The target was a bacterial DUF433 domain-containing protein.

Target sequence: MVLAVEAPPLRQDAKGGLRVGASRVLVELVIRAFKDGATAETIAQRYPTATLTDIYGVIAYYLRHQPEMEAYMRTREHQAQAVLERLEEHQRDTTELRKRLLARQQPVTV

Starting minibinder: SKEELDYLLKNFPDEPYYAFKFVAKKYGGEEAKEIAKKLAELYKKLDPDFVDVDEVFKIIFGN

Predicted structure:
């Protein structure tokens, strides 16, 4: 009762993204900064809505579960790319339609 | 474009990191920064408590 066992400070959002504690900071931002050589203290200054304690907790969890966390990060990047590829497809289709409509409105009589 | 900004906000309403990465990849240099500044203002307009948006902007665009 003097010392409590605590869950890691990872909170899953509705889309399956992991957040740092109660903050809106994505876990992958903390891990990427850590892998680039940033200290937990530097990361806490960068994201003031996340606590230093929770940032250390995320780093510790990453070090203990590296393969799973790397897979999580790859999945998140892939999901984001899929969303963006659908946008680019929609824009190409709209652009082609616009080009065809403009060609009809500007006859080659000049 | 407004349609593009609306799509990004709809699909990444709480994940500006991925929205800014798209802008940076698709556009270059100062154009990407200008578009991303508009996007950052839209994020803060939808949710004024989203104070970390500016730090996410800096990670990708460097100021």
């Amino acid at each position: 009762m003097v010392l409590a066992v605590e869950a890691p400070p990872l909170r899953q959002d509705a889309k399956g993204g992991l957040r740092v504690g109660a903050s809106r900071v994505l876990v992958e931002l903390v891990i990427r900064a850590f892998k680039d050589g940033a200290t937990a203290e530097t990361i806490a200054q960068r994201y003031p809505t996340a606590t230093l304690t929770d940032i250390y907790g995320v780093i510790a969890y990453y070090l203990r579960h590296q393969p799973e966390m790397e897979a999580y990060m790859r999945t998140r990047e892939h999901q984001a790319q899929a969303v963006l590829e659908r946008l680019e497809e929609h824009q190409r289709d709209t652009t082609e339609l616009r080009k065809r409509l403009l060609a009809r409105q500007q006859p080659v009589t000049v | 474009s407004k349609e593009e900004l609306d799509y990004l906000l709809k699909n990444f309403p709480d994940e500006p990191y991925y929205a800014f990465k798209f802008v940076a990849k698709k556009y270059g240099g100062e154009e990407a920064k200008e578009i991303a500044k508009k996007l950052a203002e839209l994020y803060k307009k939808l949710d004024p408590d989203f104070v970390d948006v500016d730090e996410v902007f800096k990670i990708i665009f460097g100021n």

Every structure here, and the effect of every substitution, was predicted by computer rather than measured.

The first mutant, K2E, reversed a charge in the binder's first helix, where Lys2 had no lasting contact with the target. It was predicted to perform on a par with the starting design, which remained the template. Glu2 made no stable contact either.

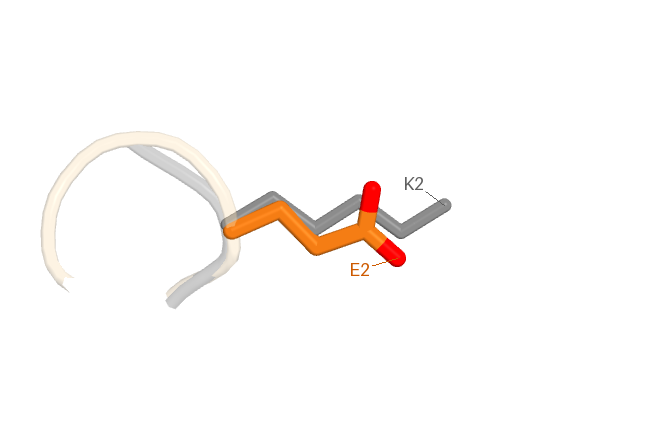
K2E, with the old side chain gray and the new one orange; target residues, blue in other close-ups, are too distant to appear. In every panel, a dashed line is a polar contact in that particular model; the discussion ignores those that don't recur across predictions.

E4Y+L8M+F12L+Y18K came next. In the first helix, Glu4 hydrogen-bonded to target Gln91 and Leu8 grazed target Leu84. The loop residue Phe12 rested on target Ala80 and Val83, while Tyr18, in the second helix, lay against target Leu26, Arg76 and Ala80 and hydrogen-bonded to Glu28. Together the substitutions weakened the predicted interaction. The mutant could not be placed reliably on the target, and no single change could be blamed.

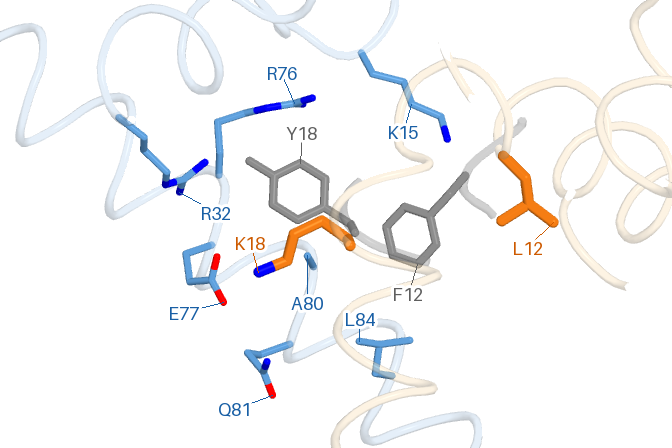
Y18K and F12L laid onto the template's pose, near target Arg76, Glu77 and Ala80.

F50Y added a hydroxyl to a binder loop ring that leaned on target Arg24. This mutant was expected to bind about as tightly as the template and was not kept. Tyr50 made the same contact, suggesting that either ring would serve.

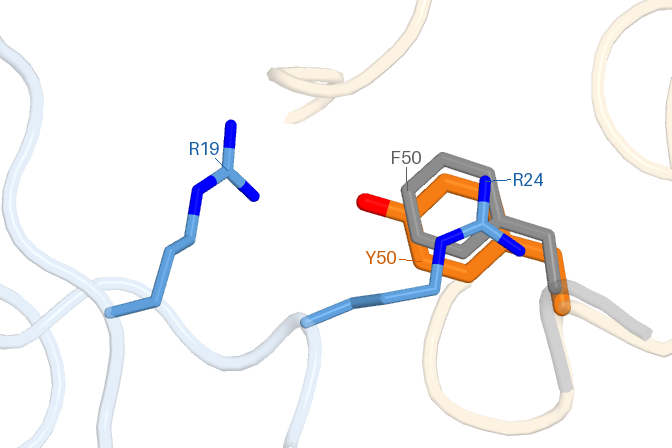
F50Y beside target Arg19 and Arg24.

E15P replaced a binder loop glutamate that formed salt bridges with target Lys15 and Arg76, touched Leu26 and sat near the like-charged Asp13. Predicted binding was diminished, and no dependable arrangement of the complex emerged. Proline cannot form those salt bridges and may also have constrained the loop.

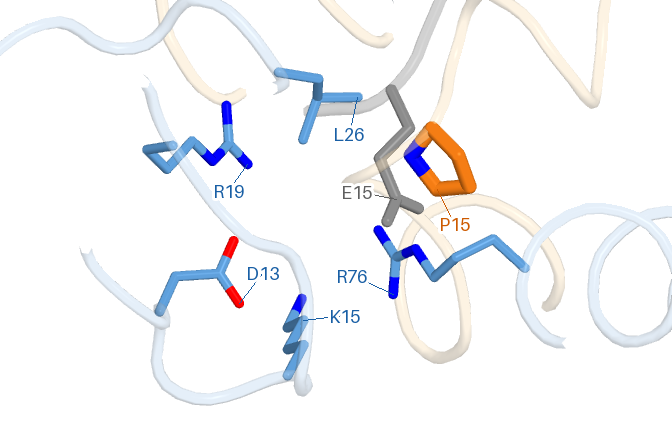
E15P among target Asp13, Lys15, Leu26 and Arg76.

V56L enlarged a residue in the binder's fourth helix that only brushed target Leu29. Computed affinity was about equal, so the template stood. Leu56 reached target Leu29 and Tyr47, but binder Tyr18 lost its contact with target Arg76, perhaps offsetting the gain.

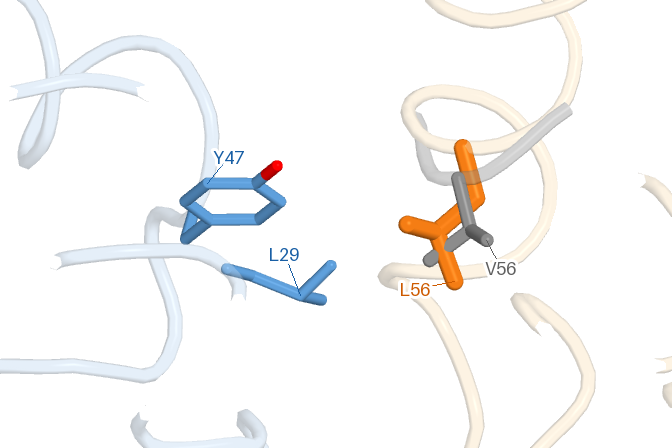
V56L with target Leu29 and Tyr47.

E15K put a positive charge where binder Glu15 had paired with target Lys15 and Arg76. With it installed, the design was predicted to be an inferior binder. Its position on the target was uncertain, but repulsion from those basic residues was a plausible cause.

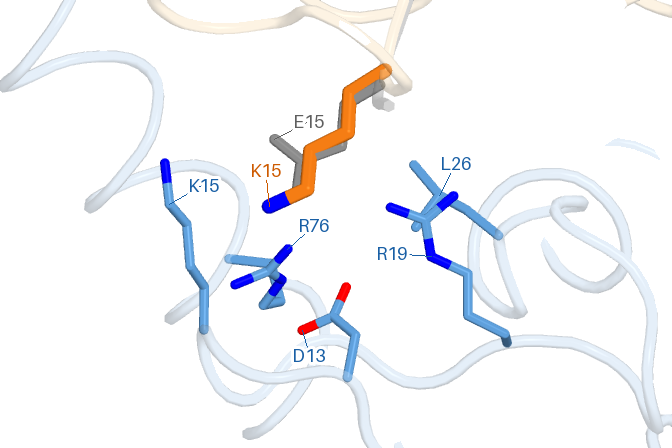
E15K near target Lys15, Arg19 and Arg76.

Y7F+F22L+V56I spanned three binder helices. Tyr7 lay on target Val83 and Leu87 and hydrogen-bonded to the Val83 backbone, Phe22 covered target Leu84 and Leu87, and Val56 skimmed target Leu29. In the prediction, this form performed far better, and it became the template.

Phe7 now met target Arg86 and Leu87, Leu22 nestled against target Ala80, Val83 and Leu84, and Ile56 pressed on target Leu29. Among other shifts, binder Asn11 gained a hydrogen bond to target Arg86, and binder Glu15 left target Leu26. A closer hydrophobic fit probably helped, though the substitutions were not tested separately.

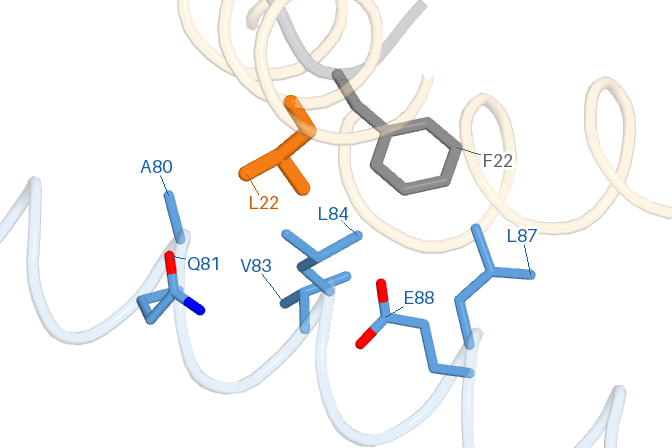
F22L with target Ala80, Val83, Leu84 and Leu87.

F7L+L8M+N11M+E15R altered the first helix and following loop. Phe7 touched target Arg86 and Leu87, Leu8 grazed that same leucine, Asn11 contacted target Lys15, Val83 and Arg86, and Glu15 held its salt bridges. The combination greatly weakened the modelled interaction, leaving no trustworthy structure. The charge reversal was a suspect, given E15K, but the other changes may have contributed.

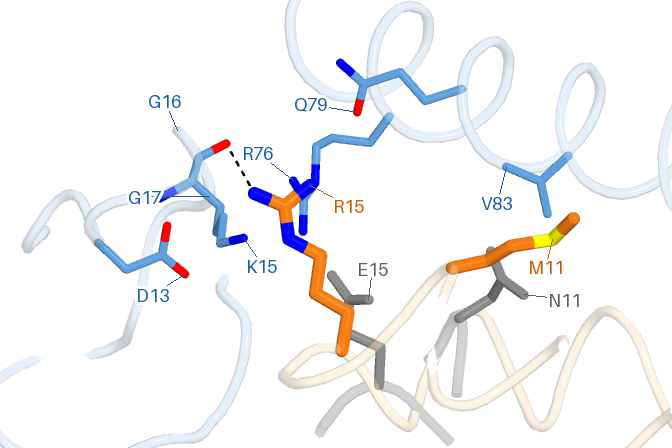
E15R and N11M near target Lys15, Arg76 and Val83.

F12L, this time alone, removed the binder loop ring that sat on target Ala80 and Val83. The mutant was predicted to bind far less tightly than the template and had no clear placement. Leucine is also hydrophobic, so the size or flat shape of phenylalanine seemed to matter.

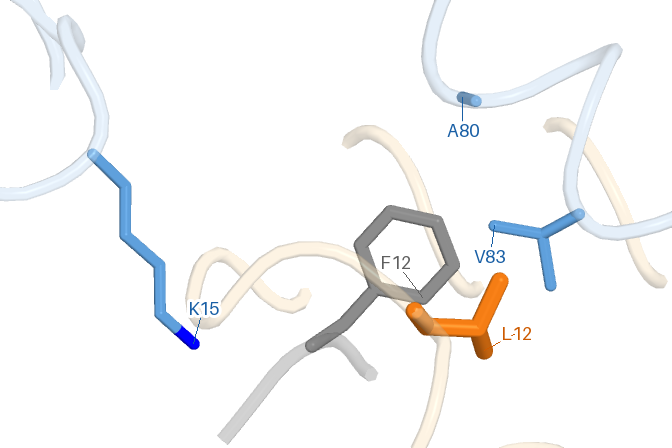
F12L beside target Lys15, Ala80 and Val83.

F12Y+A19F+K26Y changed that ring again, along with two second-helix residues. Ala19 had no regular target contact, whereas Lys26 lay along target Leu84 and Leu87, paired with Glu88 and hydrogen-bonded to Gln91. Computed binding was sharply diminished, and the new contacts could not be established. A buried hydroxyl, crowding within the binder or the lost lysine contacts could each have played a part.

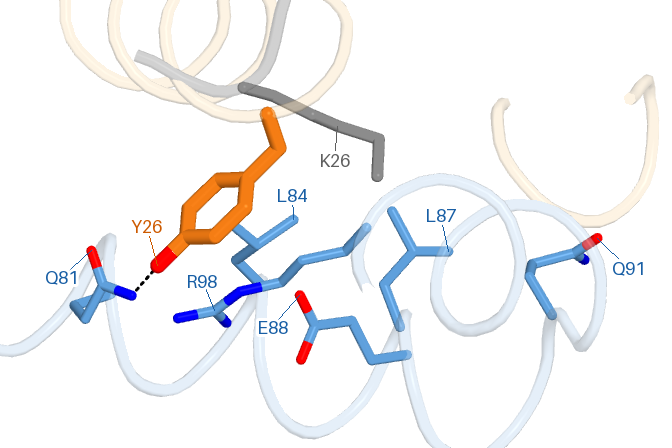
K26Y with target Leu84, Leu87, Glu88 and Gln91.

F7W+N11T+F12A+E55N replaced three binder residues facing the target helix from Ala80 to Leu87, plus Glu55, which reached from the binder's fourth helix to target Arg46 and Tyr47. The set rendered the binder far less potent in the prediction, with no reliable binding position. Losing the Phe12 ring was a likely contributor, judging from F12L.

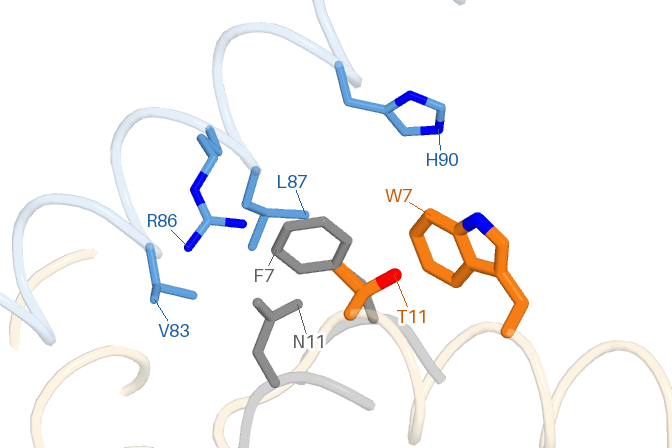
F7W and N11T laid onto the template's pose, near target Val83, Arg86, Leu87 and His90.

E4K+D14I+E55Q removed three binder acids. Glu4 hydrogen-bonded to target Gln91, the loop residue Asp14 formed salt bridges with target Arg19 and Arg24, and Glu55 lay against target Arg46 and Tyr47. The result was a far inferior predicted binder.

The binder shifted on the target, bringing Ile14 onto target Ala80, Val83 and Leu84 and Lys4 onto target His90. Gln55 scarcely reached its former neighbours, and binder Phe7 left target Arg86 and Leu87. Trading a charged anchor for a greasy side chain may have encouraged the move.

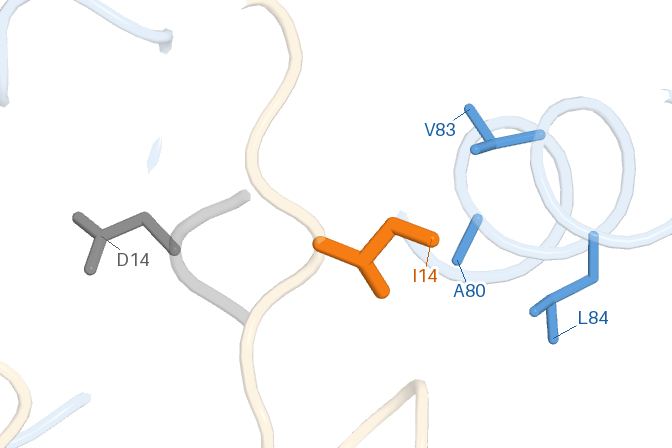
D14I with target Ala80, Val83 and Leu84, the old binder laid onto the new pose.

E15Y put a neutral ring in place of the binder acid that bridged target Lys15 and Arg76. It was predicted to perform far worse than the template, and its placement was unresolved. With proline, lysine and tyrosine all unfavourable, the missing negative charge was the simplest shared explanation.

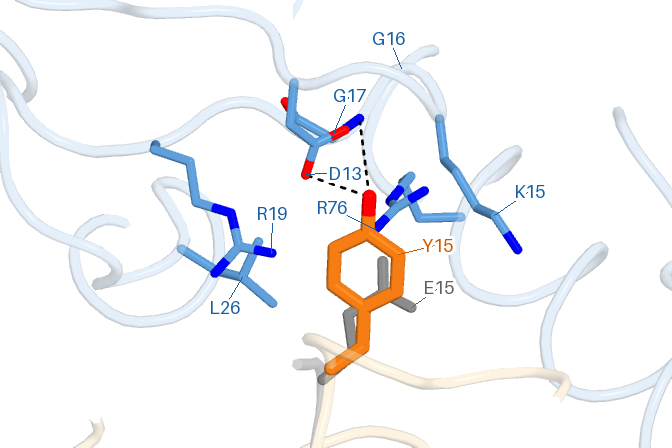
E15Y among target Asp13, Lys15, Arg19 and Arg76.

N11E+L22V+F50Y+E55A ranged across the binder. Asn11 hydrogen-bonded to target Arg86, Leu22 touched target Ala80, Val83 and Leu84, Phe50 met target Arg24, and Glu55 rested on target Arg46 and Tyr47. These substitutions strengthened the predicted interaction, and all were carried forward.

Glu11 formed a salt bridge with target Arg86 while retaining contacts with Lys15 and Val83. Val22 kept target Ala80 and Leu84, Tyr50 kept Arg24, and Ala55 kept Tyr47. Elsewhere, binder Lys25 reached target Leu84, while binder Lys26 lost its salt bridge to target Glu88. The new charge pair was a plausible source of the gain, though it was not isolated.

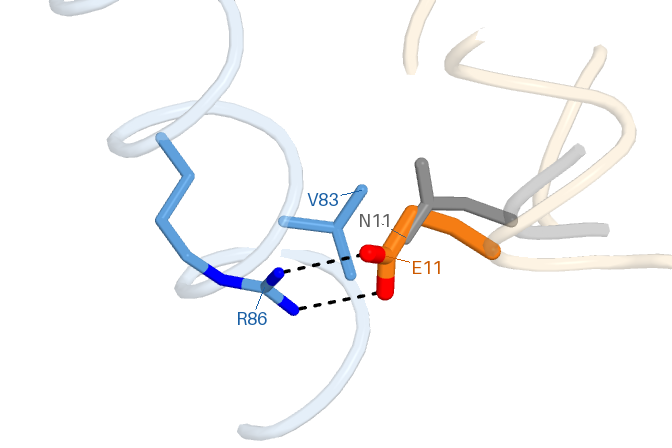
N11E beside target Val83 and Arg86.

E4V replaced the first-helix glutamate that touched target Leu87 and hydrogen-bonded to Gln91. The mutant was expected to bind more tightly and became the template. Val4 kept only the Leu87 contact, so the contacts alone did not explain the gain, although a nonpolar side chain may have suited that leucine better.

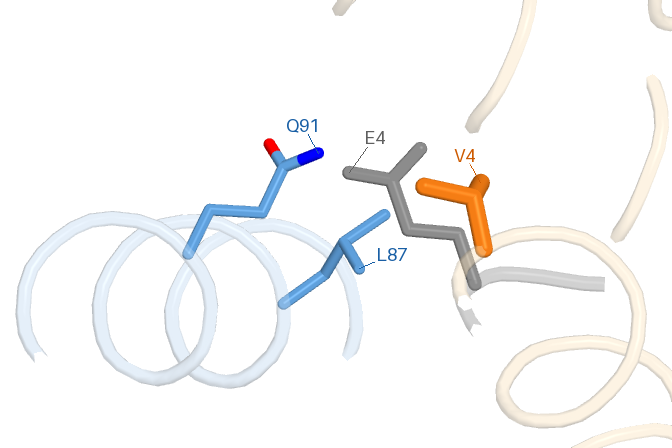
E4V with target Leu87 and Gln91.

E11M+V22I+Y50F changed the binder's Glu11, paired with target Arg86, along with Val22 on target Leu84 and Tyr50 on target Arg24. Modelled binding was diminished. Ile22 added a contact with target Val83 and Phe50 stayed on Arg24, but Met11 could not form the salt bridge, and binder Phe7 also lost touch with target Arg86. This again pointed to the charge pair without proving its role.

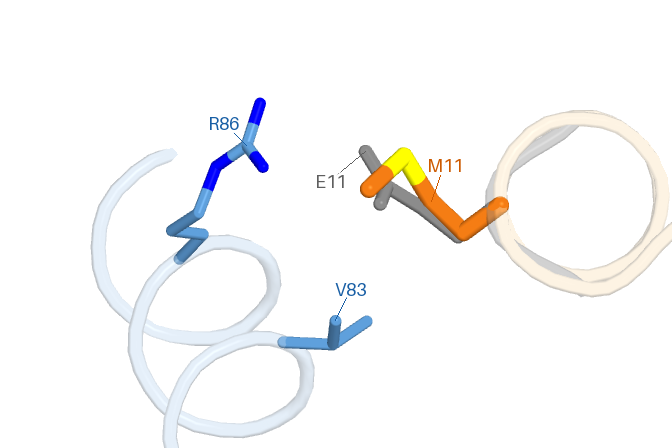
E11M beside target Val83 and Arg86.

The best design overall carried E4V+Y7F+N11E+F22V+F50Y+E55A+V56I. Its interface was modelled with confidence, and its predicted binding was far better than that of the starting design.

Final sequence: SKEVLDFLLKEFPDEPYYAFKVVAKKYGGEEAKEIAKKLAELYKKLDPDYVDVDAIFKIIFGN

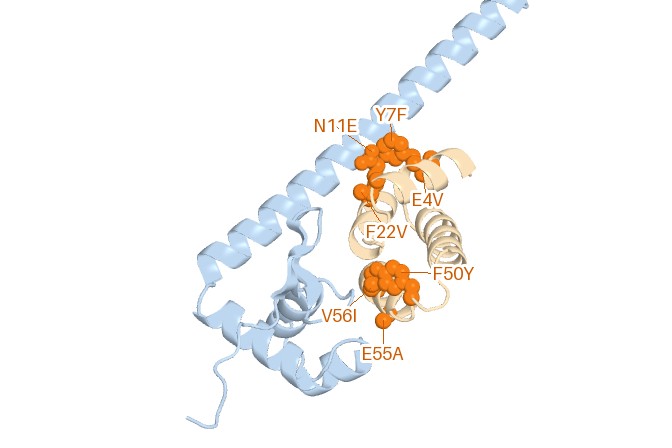
The final complex, with the target pale blue, the binder pale orange and side chains that differ from the start as orange spheres.

The predictions favoured a binder that laid well-fitted nonpolar side chains along the target's Ala80, Val83, Leu84 and Leu87. On the binder, that meant phenylalanine at 12, valine at 4 and, on evidence from combined substitutions only, phenylalanine at 7 and an aliphatic residue at 22. They also favoured acids facing the target's arginines: most clearly Glu15 at Arg76, and probably Asp14 at Arg19 and Arg24 and Glu11 at Arg86.

Binder Tyr18 remained against target Leu26, Glu28 and Arg76, position 50 accepted phenylalanine or tyrosine, and position 56 accommodated branched hydrophobic residues beside target Leu29. The changes to avoid, by these predictions, were shrinking binder Phe12, removing or reversing the charge of Glu15 and, less certainly, making positions 11 or 14 hydrophobic.